Editing a minibinder against the ribonuclease P protein component

A phenylalanine on a helix, beside a partly hydrophobic sheet fringed with lysines and arginines, marks this site on the ribonuclease P protein component from the Bacteroidota/Chlorobiota group.

Target sequence: MEKRFTFGKHERLHSKFLIDQLFREGESFFKFPFKVLYLNVENAELKTNSVLVSVSKRNFKNATDRNKIKRLIREAYRLNKHLLVPLENTTKPYWNVAFVYTAKSILSFKEIERKIILILQSIKKQDEVSTF

Starting 71-residue minibinder: QNEYEELSDEEAEEYAGEMFEQVQDLTKAVLKEMGAPGAEFNEENEEEITIAFPRGVRIFVFLRALARAQQ

The two are predicted to dock like this:
């Protein structure tokens, strides 16, 4: 139980190169309040998914508000990351994902979590459909 | 190991946010130039936005290539 709900440093996307790759090569979609980008990667050394959360300074001038939104998103992901399992039979089994918050107001945790769940399920469902 | 050369959490989040805003601005400019403001990004049209965003990302790559060619 404890291991399933962690969100450690190795699960957060830090590499400028990998972030560039995600924006250049990643699949993307929008599900309010998020713009989502995702890409399958090898990540052989860390053997984990990696996630980035972003809140625009353009939409939220107050750093406290941006940090509150980031914490809500990270918490929602942490509780539901089990929905995004690594792919099998591929050289690129892990996921790099960016959640970009686009709403101009701070949504409730309930709404944010509901959308995160739908997003993670949508990423998985898209992969299953493409194999068929 | 490249962990010591990577961005901090906050730096990475800001970097990605700036890239996203850049893509939004370029996408809006292209849609305006093409006379299609009704096809612009709209949070209320989630499914239409989902379909259109893969094209938005491709527009972003194209616009970056075009901007470099015009230097």
């Amino acid at each position: 139980m404890e291991k399933r709900f962690t969100f450690g440093k190795h699960e957060r996307l830090h590499s400028k190169f990998l972030i560039d790759q995600l924006f250049r090569e990643g699949e993307s979609f929008f599900k309010f309040p998020f713009k989502v980008l995702y890409l399958n990667v090898e990540n052989a050394e860390l053997k984990t998914n990696s996630v980035l959360v972003s809140v625009s300074k353009r939409n939220f001038k107050n750093a406290t508000d941006r940090n509150k939104i980031k914490r809500l998103i990270r918490e929602a992901y942490r509780l539901n990351k089990h929905l995004l399992v690594p792919l099998e039979n591929t050289t690129k089994p892990y996921w790099n994902v960016a959640f970009v918050y686009t709403a101009k107001s701070i949504l409730s945790f309930k709404e944010i979590e509901r959308k995160i769940i739908l997003i993670l399920q949508s990423i998985k469902k898209q992969d299953e459909v493409s194999t068929f | 190991q490249n962990e010591y050369e990577e961005l901090s959490d906050e730096e990475a989040e800001e970097y990605a946010g700036e890239m996203f805003e850049q893509v939004q601005d370029l996408t809006k400019a292209v849609l305006k130039e093409m006379g299609a403001p009704g096809a612009e990004f709209n949070e209320e049209n989630e499914e239409e936005i989902t379909i259109a965003f893969p094209r938005g990302v491709r527009i972003f790559v194209f616009l970056r290539a075009l901007a470099r060619a015009q230097q």

That phenylalanine, target Phe23, meets the binder's first helix. All structures and effects described here come from computation, not from experiment. Each round edits the reference, the best design so far. Target residues are labelled as such, and all others belong to the binder.

1. What does Asp9→Tyr do in the first helix, where the aspartate forms a salt bridge with target Arg12 and a hydrogen bond to target His14? Prediction: Binding is unchanged, and the starting design remains the reference. Tyr9 lies against target Lys9, Arg12 and His14 and hydrogen-bonds to the backbone of that lysine, which may compensate for the lost charge pair.

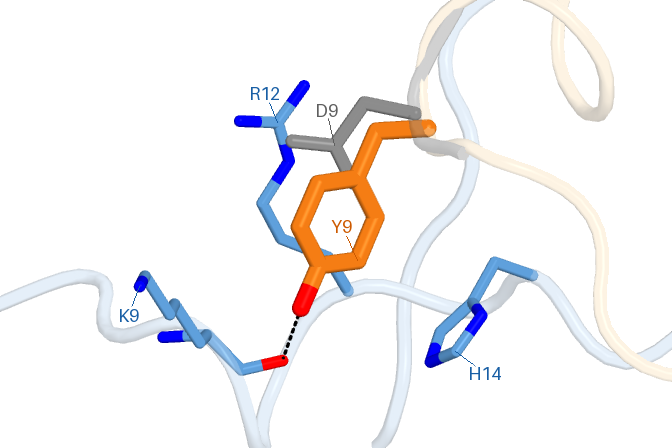
Asp9→Tyr, with the old side chain gray, the new one orange and target Lys9, Arg12 and His14 blue. These views use one predicted model apiece and draw its polar contacts as dashes; a bond that most other predictions lack is treated as absent in the text.

2. Ala16 rests on target Phe23 and Leu52, the Gly17 backbone hydrogen-bonds to target Ser54, Glu43 meets target Phe30, and Thr50 grazes target Ser28. What follows from Ala16→Ser/Gly17→Tyr/Glu43→Ser/Thr50→Phe? Prediction: The set is expected to reduce affinity and is dropped. No reliable complex emerges. A tyrosine may not fit where glycine lets the helix approach so closely, but any of the edits could contribute.

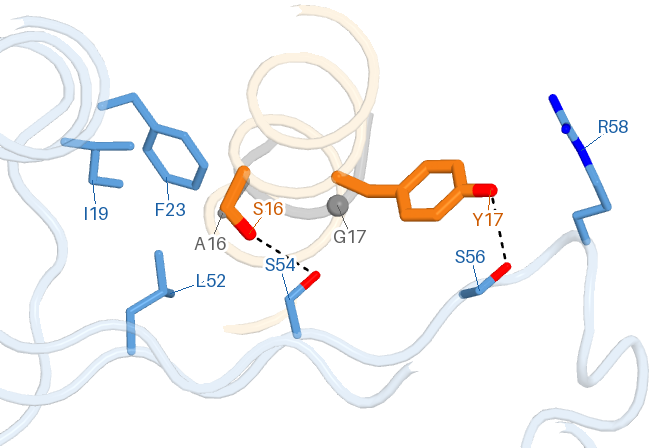
Ala16→Ser/Gly17→Tyr among target Ile19, Phe23, Leu52 and Ser54.

3. How does Glu13→Ala/Glu46→Phe fare? Glu13 pairs with target Lys70 and Arg74, contacts target Leu52 and Val53, and has a backbone hydrogen bond to target Ser54; Glu46 brushes target Phe30. Prediction: Binding is about the same, so the reference stands. Ala13 keeps only the backbone bond, and Phe46 finds no lasting partner. The salt bridges may add little, perhaps because pairing charges costs them their hydration.

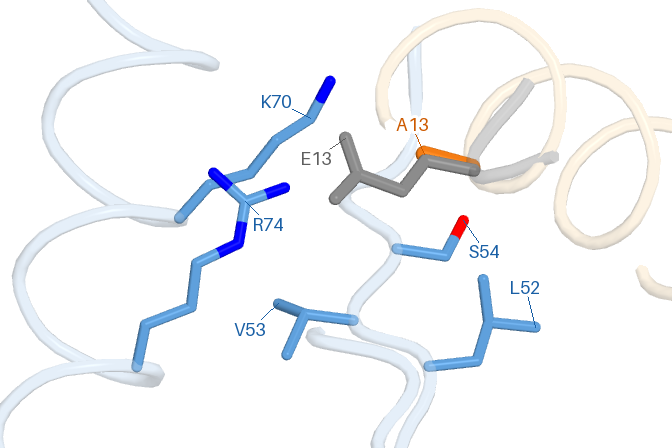
Glu13→Ala beside target Leu52, Val53, Ser54, Lys70 and Arg74.

4. Gln1 has no stable target contact, while Glu14 forms a salt bridge with target Lys57. What is the effect of Gln1→Asn/Glu14→Gln? Prediction: Modelled binding is unchanged, and neither edit is kept. Gln14 only skims the lysine, and Phe60 now meets target Ser28. This charge pair seems dispensable here.

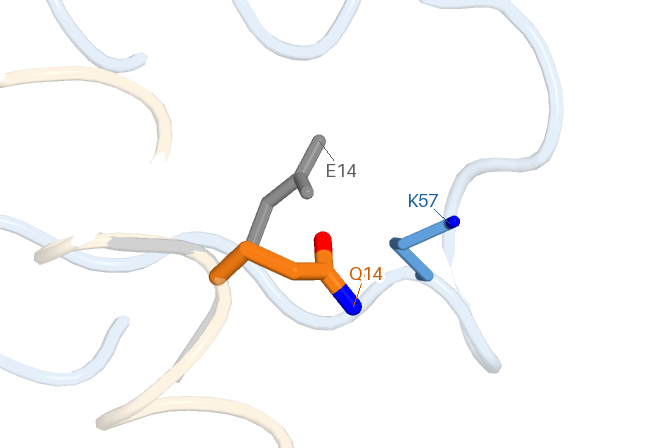
Glu14→Gln next to target Lys57.

5. What comes of Glu6→Ile/Val57→Ile, given that Glu6 in the opening loop lightly touches target His14 and Ser15, and Val57 in the second helix just reaches target Ser28? Prediction: No change in affinity is expected, and the reference stays. Ile6 settles on target Ser15, while Ile57 holds no contact. Glu47 replaces Glu43 against target Phe30 and Glu44 meets target Lys104, apparently an even trade.

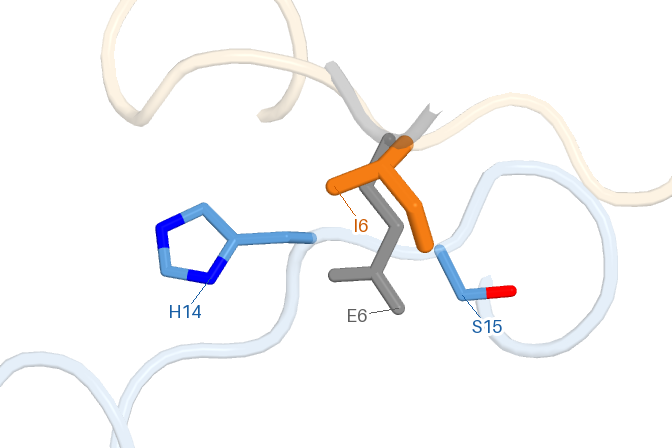
Glu6→Ile with target His14 and Ser15.

6. Leu7 lies against target Lys16 and shares a backbone hydrogen bond with target His14, which Glu6 and Ser8 graze. Ala16 sits on target Phe23 and Leu52. How does the design respond to Glu6→Thr/Leu7→His/Ser8→Leu/Ala16→Arg? Prediction: Binding is greatly reduced, and the edits are discarded. The binder cannot be placed with confidence. A long, charged arginine in a small hydrophobic space is a plausible cause, though the loop edits may share responsibility.

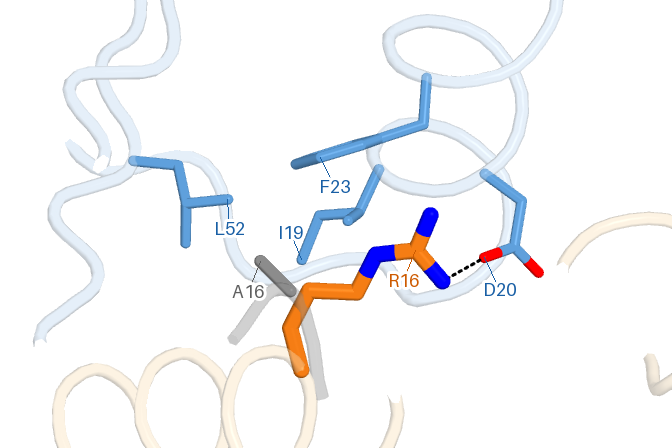
Ala16→Arg amid target Ile19, Asp20, Phe23 and Leu52.

7. What happens with Gln1→Glu/Glu13→Tyr, where Gln1 has no regular partner and Glu13 runs past target Leu52 and Val53 to target Lys70 and Arg74? Prediction: The pair is expected to reduce affinity and is not retained. The bound arrangement is uncertain. Since alanine was tolerated at position 13, the ring's bulk is a likelier problem than the missing charge.

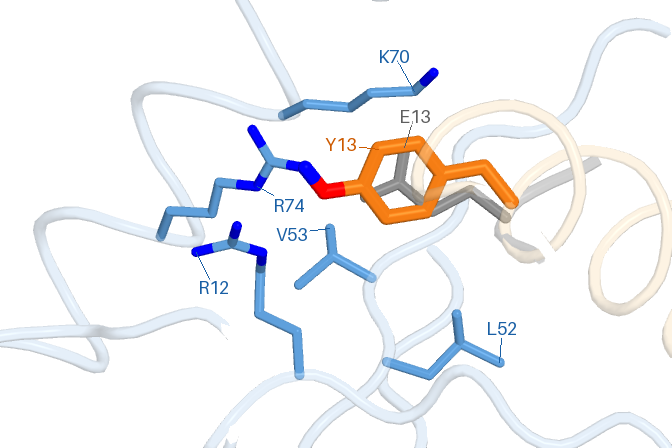
Glu13→Tyr near target Arg12, Leu52, Lys70 and Arg74.

8. Asp9 engages target Arg12 and His14. In the second helix, Ile51 and Phe53 lack stable contacts and Val61 skims target Arg24. What does Asp9→Tyr/Ile51→Glu/Phe53→Tyr/Val61→Ala do? Prediction: Binding is improved, and this design becomes the reference. The binder shifts, bringing Glu51 onto target Phe29, while its Arg55 and Arg58 hydrogen-bond to the backbones of target Glu25 and Phe23, respectively. Tyr53 and Ala61 make no lasting contact. Tyr9 repeats its interactions from round 1, where it was neutral, so the second-helix edits probably contribute.

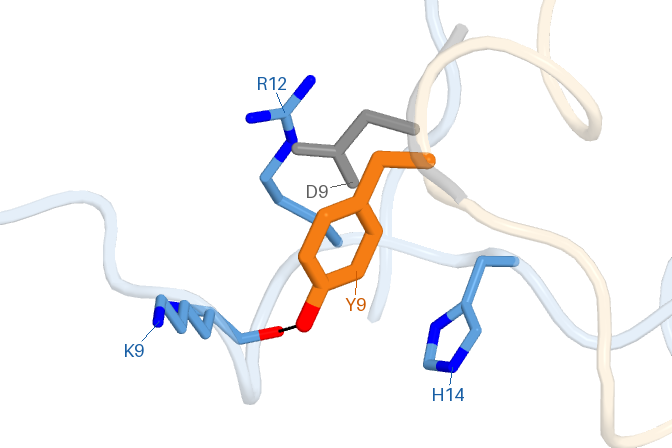
Asp9→Tyr against target Lys9, Arg12 and His14.

9. How does Ser8→Thr/Phe62→Tyr compare, when Ser8 brushes target His14 and Phe62 rests on target Asp20, Phe23 and Arg24? Prediction: Computed binding is unchanged, as is the reference. Thr8 keeps the light touch, Tyr62 leaves the surface, and Arg55 loses its bond to target Glu25. Those lost contacts appear to matter little.

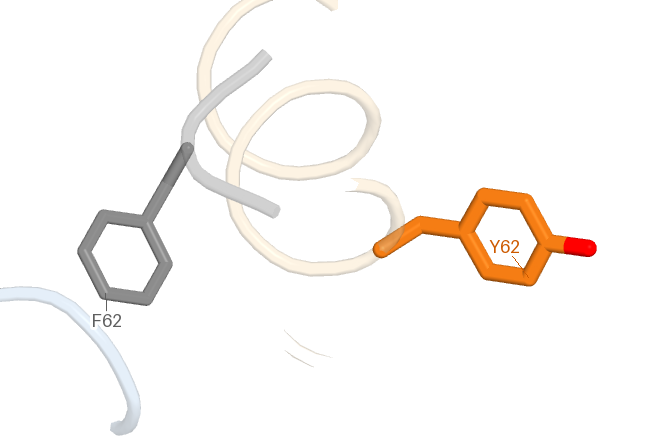
Phe62→Tyr, with the old binder laid onto the new pose.

10. Tyr4 has no persistent target contact, and Glu51 leans on target Phe29. What results from Tyr4→Asn/Glu51→Ala? Prediction: Reduced affinity is expected, so the pair is set aside. Neither new residue engages the target, and the binder moves, losing the backbone bonds made by its Arg55 and Arg58. Glu51 may have helped position the second helix, although it was not edited alone.

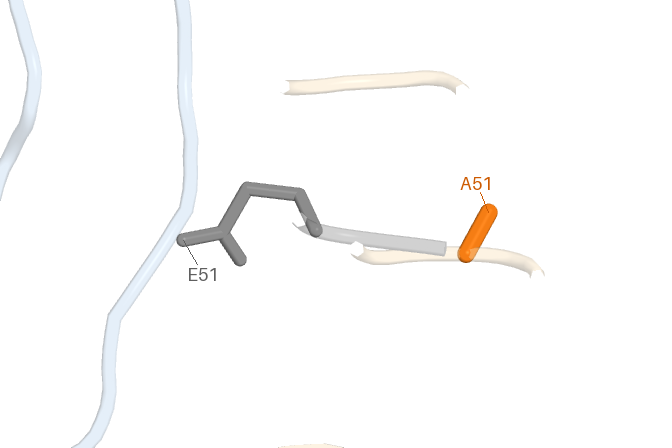
Glu51→Ala, with the earlier binder superimposed on the new pose.

11. What about Tyr4→Asn/Glu48→Val, at loop and second-helix positions that both lack steady contact with the target? Prediction: The pair is expected to enhance affinity and is carried forward. Neither new side chain holds a contact, but the binder repositions: Ala16 returns to target Phe23, Phe41 meets target Phe30, and Glu21 bonds to the backbone of target Lys57. Binder Arg55 and Arg58 lose their bonds, including a salt bridge from Arg55 to target Glu27. The benefit seems indirect, and the shared Asn4 makes Ala51 the likelier liability in round 10.

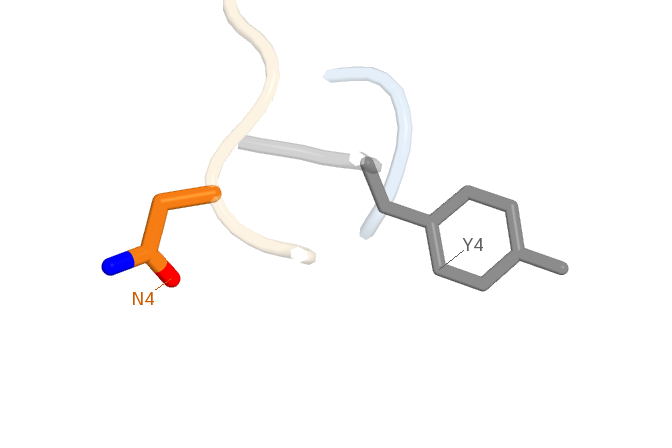
Tyr4→Asn, with the old binder overlaid on the new pose.

12. Ala12 lies on target His14, Glu14 pairs with target Lys57, and Glu40 grazes target Lys104. Glu46 now contacts target Phe30, pairs with target Lys31 and bonds to the backbone of target Phe32. How does Ala12→Tyr/Glu14→Ala/Glu40→Asn/Glu46→Val fare? Prediction: Binding is sharply reduced, and the reference holds. With no trustworthy pose, the cause is open. Crowding at position 12 and the removal of several acids facing a basic surface are both plausible.

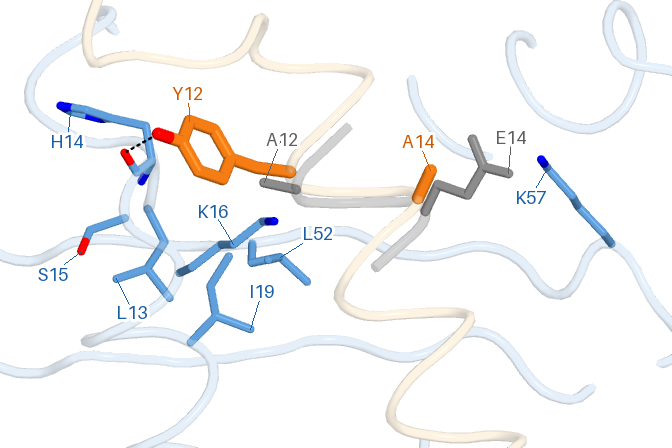
Ala12→Tyr/Glu14→Ala with target His14, Lys16, Ile19 and Lys57.

13. Arg55 has no stable target partner in the reference. What does the charge reversal Arg55→Glu do? Prediction: This single edit is expected to reduce affinity greatly and is rejected. Glu55 has no partner either, but the binder shifts, separating Phe41 from target Phe30 and Glu43 from target Phe32 as other contacts form. Direct contacts do not explain so large a loss. Repulsion from target Glu25 and Glu27, or within the acidic binder, is possible.

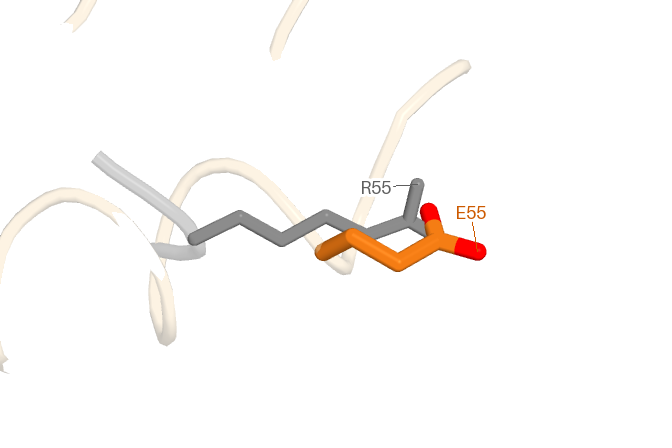
Arg55→Glu, with the previous binder fitted onto the new pose.

14. Glu6 and Leu7 hydrogen-bond to target His14, Phe41 sits on target Phe30, and Glu46 engages target Phe30, Lys31 and Phe32. What follows from Glu6→Ile/Leu7→Val/Phe41→Lys/Glu46→Met? Prediction: Modelled binding is reduced, and the set is dropped. Ile6 and Val7 stay against target His14, but Lys41 disengages and Met46 retains only target Phe30. Losing the aromatic packing at 41 and the polar bonds at 46 is a likely explanation.

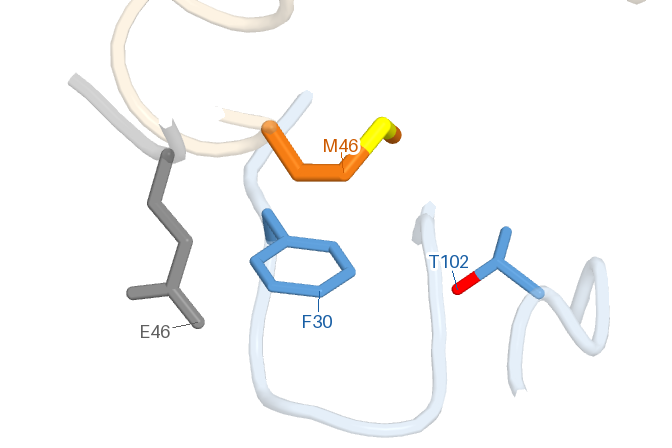
Glu46→Met near target Phe30 and Thr102, with the old binder laid onto the new pose.

15. What is the effect of Gln24→Glu, where the first-helix glutamine just reaches target Arg58? Prediction: Binding is improved, making this the new reference. Glu24 forms a salt bridge with that arginine. Phe20 gains target Leu37 and Ala98, Val23 replaces Ala16 against target Phe23, and the backbone bonds to target Ser54 disappear. Because glutamate and glutamine are nearly the same size, the added charge probably drives the gain.

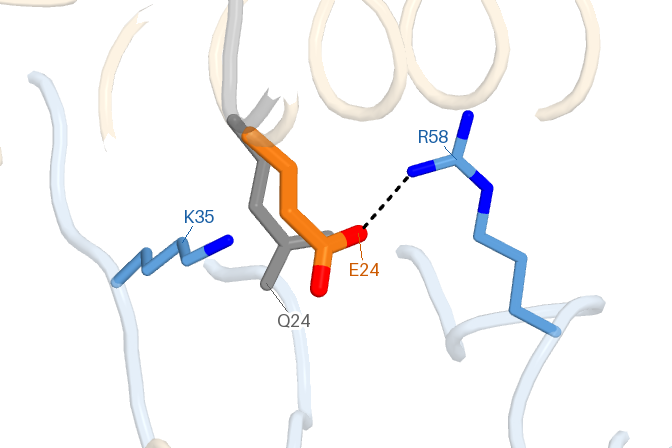
Gln24→Glu with target Lys35 and Arg58.

16. Tyr9 contacts target Lys9, Arg12 and His14. Tyr53 now spreads over target Ser28, Phe29, Phe30, Lys35 and Val36, hydrogen-bonding to that valine's backbone. How does Tyr9→Asp/Tyr53→Leu compare? Prediction: Affinity is expected to stay level, and both tyrosines remain in the reference. Asp9 restores the salt bridge to target Arg12, and Leu53 still covers target Ser28, Phe29 and Lys35. New contacts from Glu5, Glu46 and Thr50 may offset the rest.

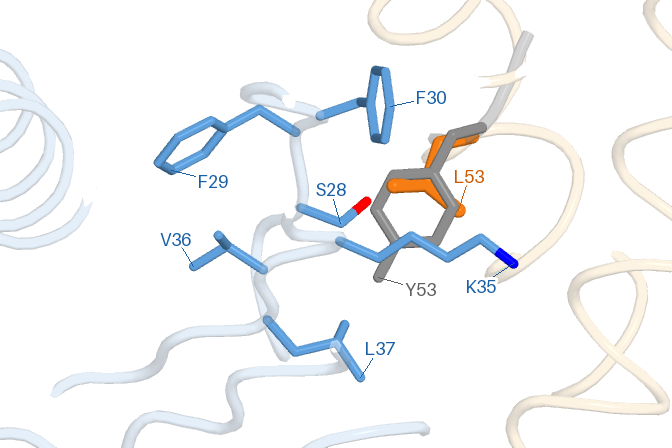
Tyr53→Leu over target Ser28, Phe29, Phe30, Lys35 and Val36.

17. Tyr9 and Tyr53 sit as just described, Met19 touches target Phe23, and Phe41 lies on target Phe30 and Lys35. What comes of Tyr9→Asp/Met19→Arg/Phe41→Tyr/Tyr53→Met? Prediction: Binding is much reduced, so none is kept. Arg19 stays on target Phe23 and pairs with target Asp20, but in the shifted pose Tyr41 disengages, Met53 only grazes the sheet, and Glu24 loses its salt bridge. Poorer coverage of the sheet may be responsible, though no edit is isolated.

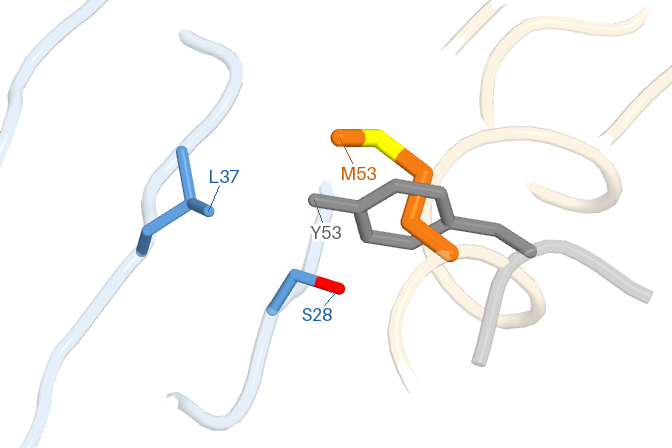
Tyr53→Met by target Ser28 and Leu37, with the old binder superimposed on the new pose.

18. What does Leu7→Phe/Met19→Leu/Phe20→Glu/Ile49→Val do? Leu7 meets target His14 and Lys16, Met19 meets target Phe23, Phe20 covers target Phe23, Leu37, Ala98 and Val100, and Ile49 touches target Phe30. Prediction: Computed binding is unchanged, leaving the reference in place. Phe7, Leu19 and Val49 preserve their packing, though the backbone bond at position 7 is lost. Glu20 keeps target Val100 and pairs with target Lys35, which may repay the lost hydrophobic contact.

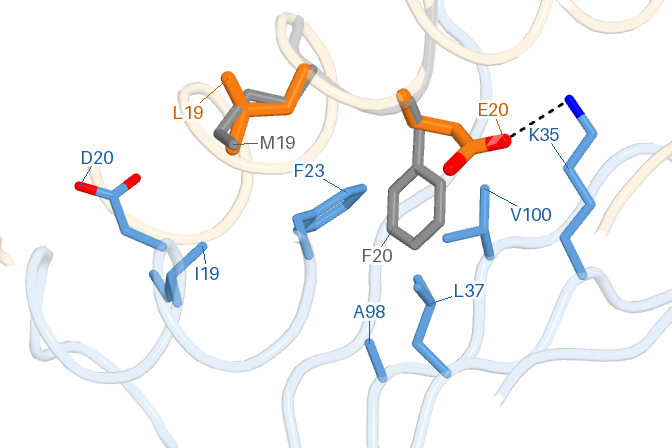
Met19→Leu/Phe20→Glu among target Phe23, Lys35, Leu37 and Val100.

The best design overall comes from round 15, with predicted binding greatly improved over the start. It carries Tyr4→Asn/Asp9→Tyr/Gln24→Glu/Glu48→Val/Ile51→Glu/Phe53→Tyr/Val61→Ala, and its interface is modelled with confidence.

Final sequence: QNENEELSYEEAEEYAGEMFEQVEDLTKAVLKEMGAPGAEFNEENEEVITEAYPRGVRIFAFLRALARAQQ

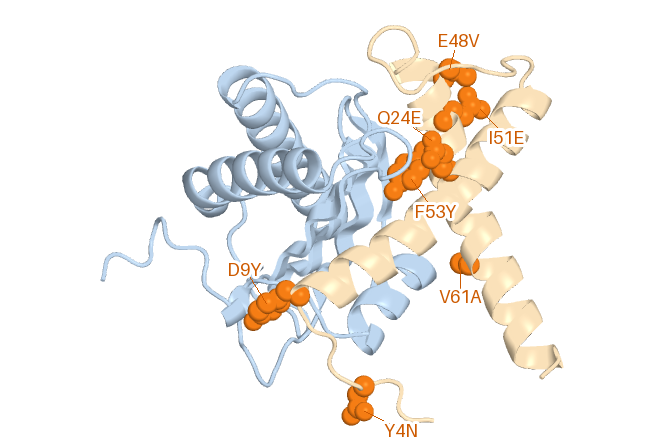
The final complex, with the target pale blue, the binder pale orange and side chains that differ from the start as orange spheres.

For this target, the predictions favor a hydrophobic center bordered by acidic side chains. Met19, Phe20, Val23 and Phe60 gather around target Phe23, while Phe41, Ile49 and Tyr53 cover the sheet near target Phe30. Within combined edits, leucine is tolerated at 19 and 53, as is glutamate at 20, where it can reach target Lys35. At the border, the clearest gain is a glutamate at 24 facing target Arg58. Glutamate at 46 suits target Lys31, position 9 accepts tyrosine or aspartate, and the salt bridges at 13 and 14 each seem dispensable in the starting design.

The predictions also favor small residues at 12, 16 and 17, no bulky ring at 13, and keeping Phe41 and Glu51, although all of this rests on grouped edits. They argue against adding acid indiscriminately: glutamate in place of Arg55 greatly reduces predicted binding, even though neither residue holds a steady contact with the target in that comparison.